Q: The target is a pyridoxamine 5'-phosphate oxidase family protein from Candidatus Binatus sp.

Target sequence: MEAAQKDRVAAMLAEVQVAILVTQGDQWPTATMQAFAETPEFDLLFIMNDTTEKFQNLLKHPHVTVFLDAREKGKVETFEISRLLIQGVAIEVERESAEWDAMKAVFLKKSPFEAPFFKFPTLRMMRVRPKRLSYAGADRVAFKVEF

Starting nanobody: EVQLVESGGGLVQAGDSLRLSCTASGRTSNILLVAWFRQAPGKEREFVSVILADGSSSDYADSVRGRFSISADSAKNTVYLQMNSLKPEDTAVYYCAVREKDPDDPFDGYGRFTHWGQGTQVTVSS

Predicted starting complex, target first:
Amino acid sequence: MEAAQKDRVAAMLAEVQVAILVTQGDQWPTATMQAFAETPEFDLLFIMNDTTEKFQNLLKHPHVTVFLDAREKGKVETFEISRLLIQGVAIEVERESAEWDAMKAVFLKKSPFEAPFFKFPTLRMMRVRPKRLSYAGADRVAFKVEF
Amino acid sequence: EVQLVESGGGLVQAGDSLRLSCTASGRTSNILLVAWFRQAPGKEREFVSVILADGSSSDYADSVRGRFSISADSAKNTVYLQMNSLKPEDTAVYYCAVREKDPDDPFDGYGRFTHWGQGTQVTVSS
Repeated sequence: MEAAQKDRVAAMLAEVQVAILVTQGDQWPTATMQAFAETPEFDLLFIMNDTTEKFQNLLKHPHVTVFLDAREKGKVETFEISRLLIQGVAIEVERESAEWDAMKAVFLKKSPFEAPFFKFPTLRMMRVRPKRLSYAGADRVAFKVEF
Repeated sequence: EVQLVESGGGLVQAGDSLRLSCTASGRTSNILLVAWFRQAPGKEREFVSVILADGSSSDYADSVRGRFSISADSAKNTVYLQMNSLKPEDTAVYYCAVREKDPDDPFDGYGRFTHWGQGTQVTVSS
């Protein structure tokens, strides 16, 4: 990934607070709107209750699609909207591990108001490692990256 | 529809205390959590504190931890922010905001904050 491409992806991830997480169900994919946080390596962090369909799907099918766009900062009527599609593999972050503590800190830096949920033992955290991404900017710059 | 009214702001001296209130009315049964944010002149809005609507869990920004305390009175649909040991750096407009429950996942409420109060000014002079 070129430095300019990396800067665009990093800037969009930092500006956008909510993504659509698509998980594979047995019959249908499940799409949910969720808060997320990003790492410098562009891993994406999601939290969810262990009773949800999205979590159960991830136990069976760890490949996911994540979609986000900057429509609130764009011009919807002229389709000047930046978007990012990331396909990757979700791996559960083990509770009470050093990774959990580090990723919790990353998540709460972006979304500190989610902190009360971390006291519940049913809360799970998934770390999505990107395999490919597709970027299209409001300014018509577009590119794809394979990892 | 949910409406939020903040109260309790004012002008105080460094070291003083204030208690802010955020009272919700309307369709309050779907409130998942209540948060306080603040915005100082020329700065971006920043997180202050958050509490689940049932009062069972709360947290604070590092800048206010140990000085501010958040609590909920579910019978009155009111959340309080007790602000002790106030500093000039705490000067800001304070906003309460609510997030409503996601029908599909009550822990991961849909979107960010659905309703905001008008804000209450807190000014701390040295």

A: All structures and binding effects discussed here are computed, not measured.

Q: Numbering each chain sequentially, what does D108->S in the binder's CDR3 do?

A: Predicted affinity rises, and this variant becomes the template. D108 has a hydrogen bond to target Q34 and a salt bridge to target K54, whereas serine only grazes them. However, binder D105 gains a hydrogen bond to the target's N49 backbone, and binder F107 reaches target I47. The smaller residue may let its neighbors settle more closely.

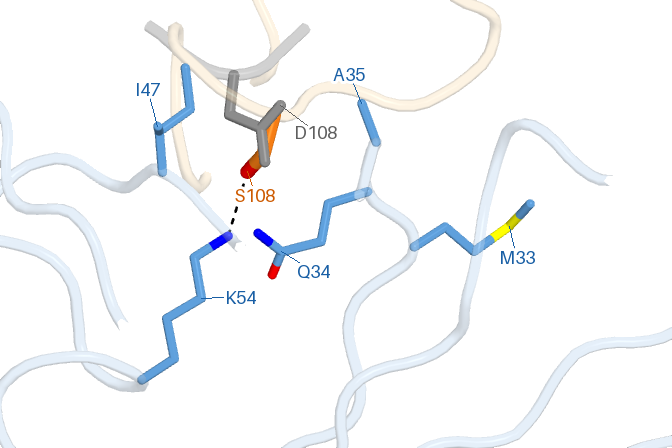
D108->S, with the old side chain in gray, the new one in orange, and target M33, Q34, A35, I47 and K54 in blue. Only one of the repeated predictions is pictured each time, with dashes for its possible hydrogen bonds; a bond that most other predictions lack is treated as absent in the text.

Q: What about F107->Y next door?

A: Predicted affinity is essentially unchanged, so the template stays. Tyrosine keeps contact with target N49, F117 and F120 but loses I47, M48 and L123, at no evident net cost.

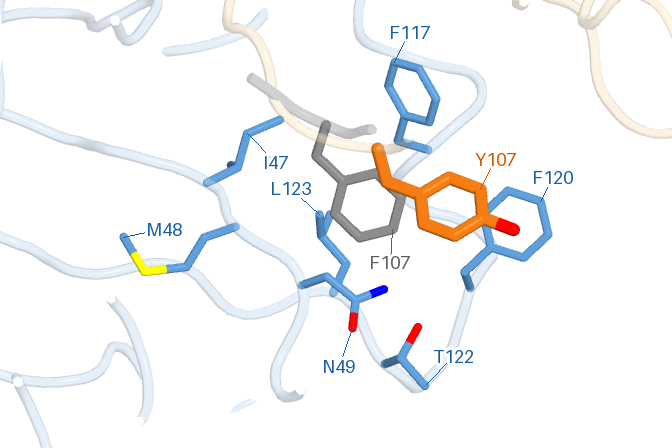
F107->Y among target I47, M48, N49, F117, F120 and L123.

Q: And P106->I, also in CDR3?

A: The predicted effect is neutral, and proline is kept. Both residues only skim target N49 and F117, which may explain the indifference, despite some added contacts elsewhere.

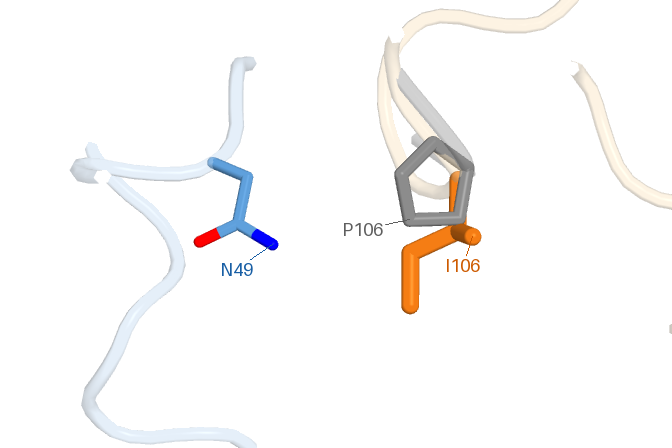
P106->I beside target N49.

Q: How does R112->S, further along the loop, fare?

A: It is predicted to diminish binding and is dropped. Arginine hydrogen-bonds to target Q17 and lies against target V18 and F113. Serine makes no lasting contact, probably because it is too short to reach this surface.

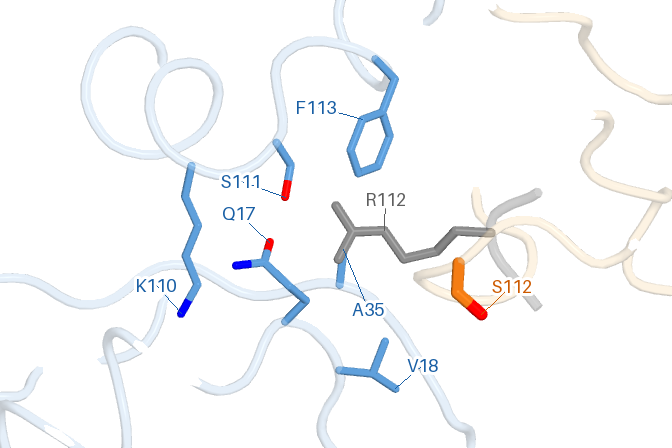
R112->S near target Q17, V18 and F113.

Q: What happens with D105->S + G109->Y + Y110->F in CDR3?

A: Predicted affinity falls, so the template stands. Serine gives up D105's salt bridge to target K54 and its hydrogen bond to the N49 backbone. The new Y109 only brushes target Q34 and A35, and F110 sits more loosely on target M33 than tyrosine does. The lost polar contacts are a plausible cause, but the edits cannot be separated here.

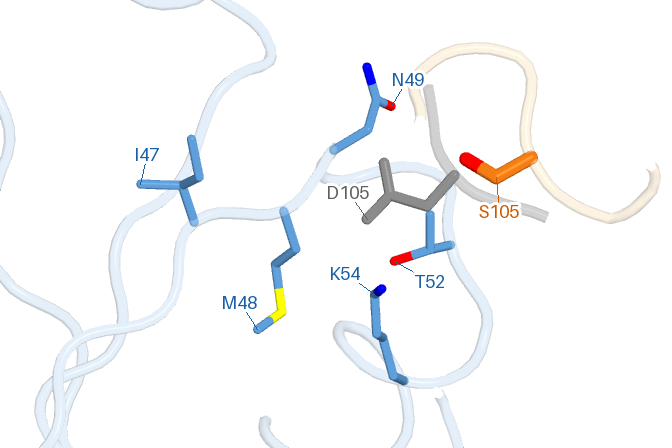
D105->S with target M48, N49, T52 and K54.

Q: What does F113->Y do in the binder's CDR3?

A: The calculation disfavors it, and phenylalanine stays. Binder F113 rests against the target's own F113, a contact tyrosine fails to hold. That target ring also trades binder F47 and V50 for binder L33, A35 and A97, suggesting that the added hydroxyl disturbs a hydrophobic cluster.

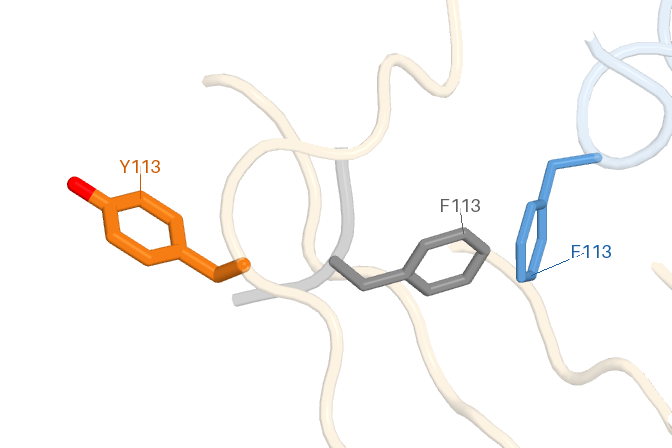
Binder F113->Y beside target F113.

Q: And D105->H + F107->Q + G109->A?

A: Predicted affinity falls sharply, and nothing is carried forward. The binder shifts its pose. Histidine touches target T52 but lacks the salt bridge to K54. Glutamine hydrogen-bonds to target N49 while giving up phenylalanine's hydrophobic contacts, and alanine meets target F117. Losing a charge pair and nonpolar packing together probably outweighs the new contacts.

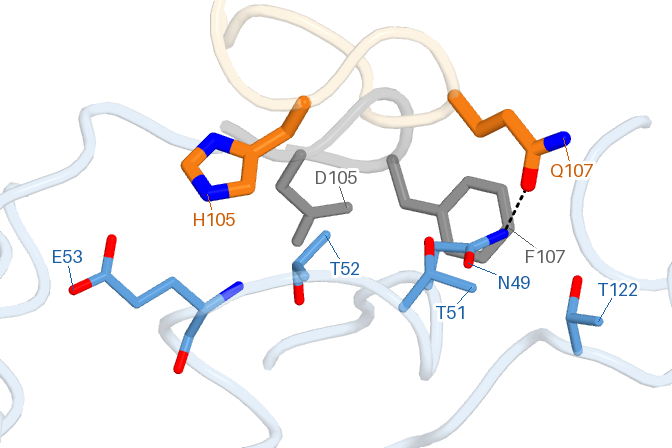
F107->Q + D105->H near target N49, T52 and E53, with the old binder overlaid on the new pose.

Q: What about S108->A?

A: Predicted binding holds about level, and serine remains. Like serine, alanine lies at the edge of contact with target Q34 and K54. The hydroxyl therefore seems dispensable, and the earlier gain more likely comes from removing aspartate's charge or bulk.

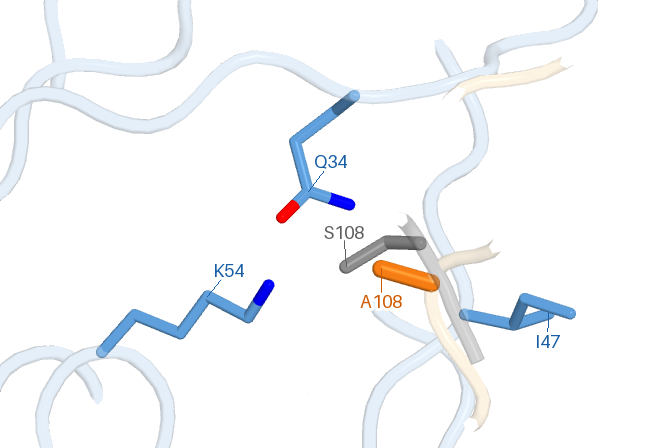
S108->A near target Q34, I47 and K54.

Q: How does F107->I + Y110->N + R112->I turn out?

A: It is predicted to boost binding and becomes the template. I107 keeps a smaller footprint, on target N49 and F120. N110 forms a backbone-to-backbone hydrogen bond with target A35, while I112 takes over the contact with target M33 from binder Y110. The loop appears to find a different fit, though no single edit can take the credit.

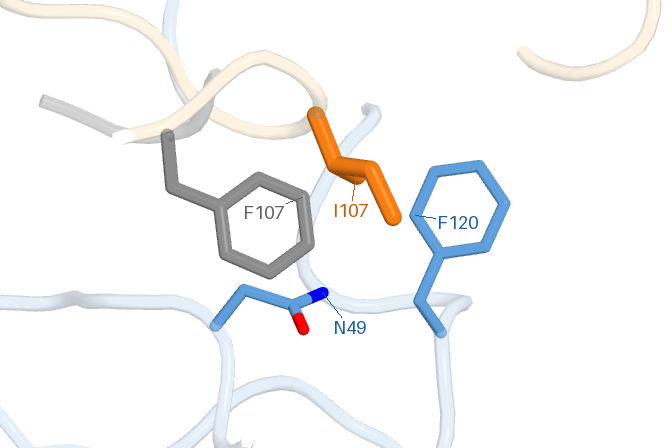
F107->I with target N49 and F120, the old binder superimposed on the new pose.

Q: What does D105->Y do on this template?

A: The predicted effect is negative, so aspartate stays. Tyrosine moves to target T32 and M33, hydrogen-bonding to the latter's backbone, and abandons target N49, T52 and K54. Even with new backbone bonds elsewhere in the loop, it apparently cannot replace a small acidic group beside a lysine.

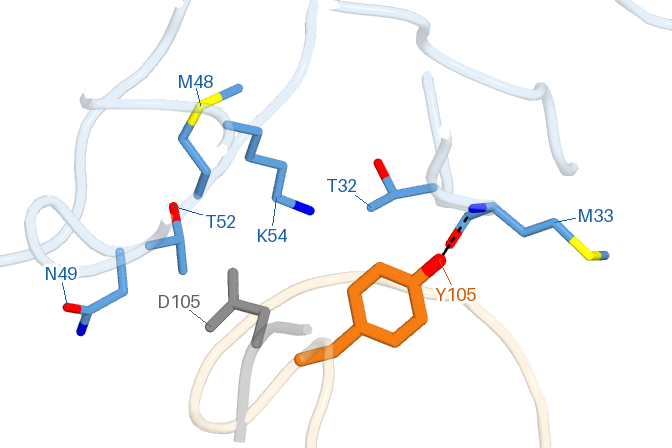
D105->Y amid target T32, M33, N49, T52 and K54.

Q: And L52->F + D105->N, which involves CDR2 as well?

A: This pair is disfavored by the calculation and set aside. F52 covers the same target residues as leucine: P116, F117 and F120. N105 reduces the salt bridge with target K54 to a hydrogen bond and loses the bond to target N49. Missing charge would fit the other results at binder position 105, although F52 may contribute.

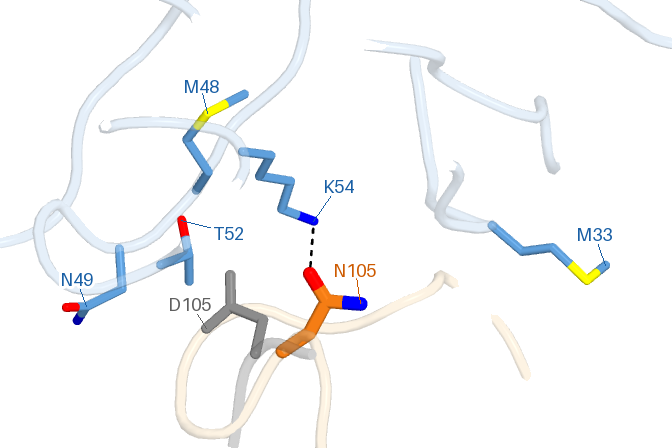
D105->N near target N49, T52 and K54.

Q: What about L33->F + I112->N, in CDR1 and CDR3?

A: The predicted effect is strongly negative, and the template is unchanged. F33 touches target F113 as well as F117, but N112 loses isoleucine's hold on target M33. Binder S57 and D105 also lose their hydrogen bonds to the target backbone. Crowding by the larger ring, the loss of a nonpolar contact, or both could be responsible.

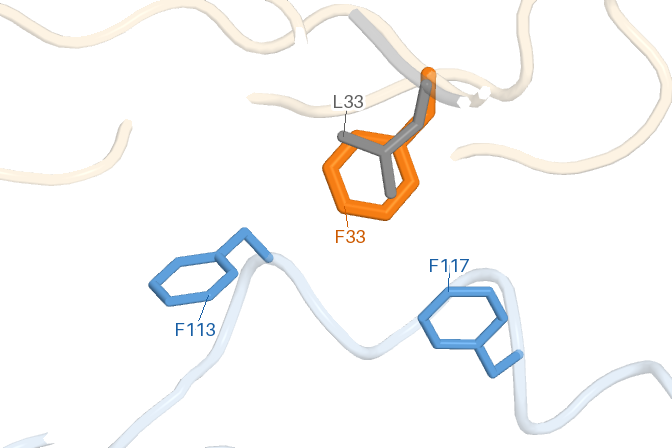
L33->F beside target F113 and F117.

Q: What comes of I107->F + G109->M?

A: Predicted affinity rises, making this the new template. Where glycine has no stable contact, methionine lies against target I47, M48, F117 and L123, and its backbone hydrogen-bonds to that of target A35. The backbone of binder G111 also bonds to target E114. The restored F107 only grazes target N49 and F117, and binder D105 keeps just its salt bridge. Flexible, nonpolar methionine seems to take over much of the patch that F107 covers in an earlier template, though neither edit is tested alone.

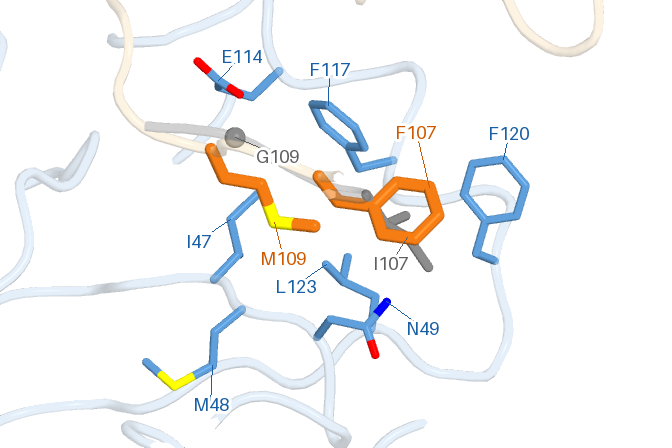
G109->M + I107->F with target I47, M48, N49, F117 and L123.

Q: How does G111->I in CDR3 fare?

A: It is predicted to diminish binding greatly, so glycine stays. Isoleucine finds no lasting contact, the backbone bond to target E114 disappears, and binder M109 loses its bond to target A35. Glycine probably allows a close approach or a backbone shape that a branched side chain prevents.

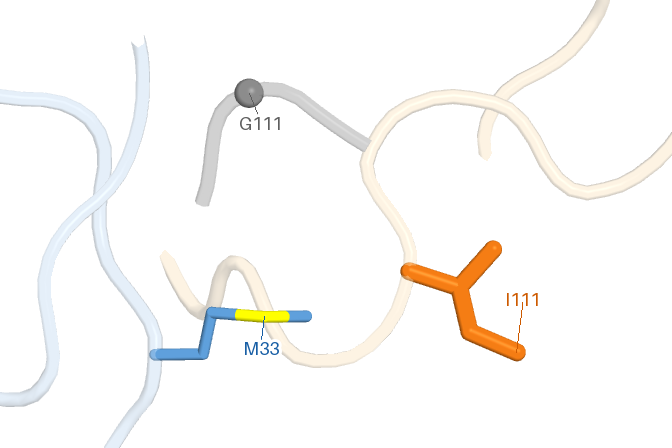
G111->I near target M33, with the old binder laid over the new pose.

Q: And M109->Y + N110->Y?

A: Predicted affinity falls, and neither edit is kept. Y110 contacts target M33 just as asparagine does. Y109, however, loses methionine's hydrophobic contacts and backbone bond, merely skimming target M33, Q34 and A35. A rigid ring may be unable to follow methionine's path, which agrees with its sparse contacts in the earlier Y109 variant.

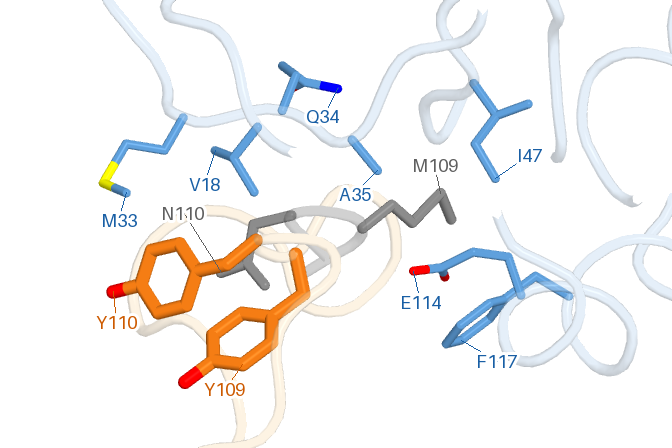
M109->Y + N110->Y among target M33, Q34, A35, I47 and F117.

Q: What does F107->W do?

A: The calculation has no clear preference, so phenylalanine remains. Tryptophan rests more fully on target F117, but binder L32, L33, L52 and M109 already contact that ring, perhaps leaving little to gain.

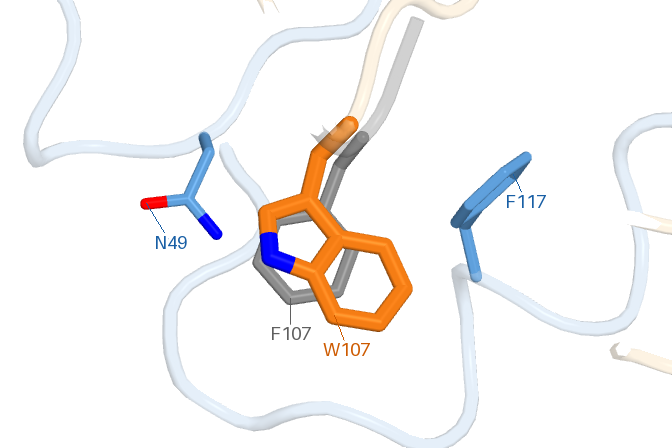
F107->W beside target N49 and F117.

Q: Which design is best overall?

A: It is the template carrying D108->S + G109->M + Y110->N + R112->I, with binder position 107 back at phenylalanine. Its predicted binding is far better than the starting nanobody's, and its interface is modelled with confidence.

Final sequence: EVQLVESGGGLVQAGDSLRLSCTASGRTSNILLVAWFRQAPGKEREFVSVILADGSSSDYADSVRGRFSISADSAKNTVYLQMNSLKPEDTAVYYCAVREKDPDDPFSMNGIFTHWGQGTQVTVSS

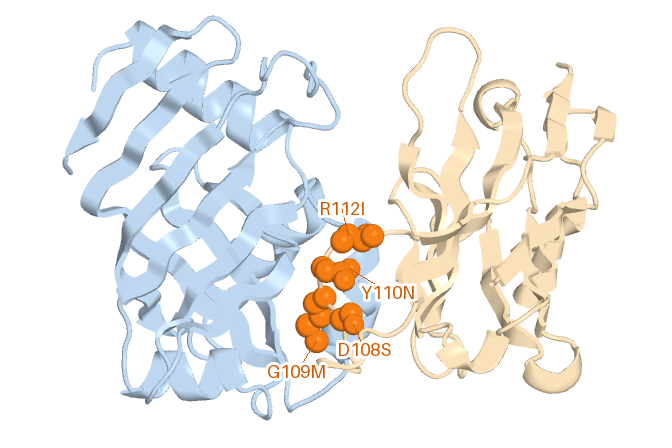
The final complex, with the target in pale blue, the binder in pale orange, and side chains that differ from the start as orange spheres.

Q: What does this target want from a binder?

A: The predictions favor hydrophobic cover for target F113, P116, F117 and F120, supplied by binder L32, L33, F37, F47, V50, L52 and F113. Alongside these, binder S57 hydrogen-bonds to the target's P116 backbone, and binder R99 pairs with target E114. Most of these positions are never varied, so their importance is inferred from contacts.

In the binder's CDR3, the predictions favor aspartate at 105, facing target K54, and a small neutral residue at 108. They favor a flexible hydrophobic side chain such as methionine at 109, reaching target I47, M48, F117 and L123, and glycine at 111, which seems to support the backbone bonds to target A35 and E114. Binder position 112 appears to need enough nonpolar length to meet target V18 or M33. Binder position 106 tolerates isoleucine, and 107 accepts different aromatic rings.

The calculation disfavors binder edits that add a hydroxyl to F113, put isoleucine at 111, or leave a short polar residue at 112. Every variant that replaces binder D105 or puts tyrosine at 109 also lowers predicted affinity, though mostly in combination with other edits.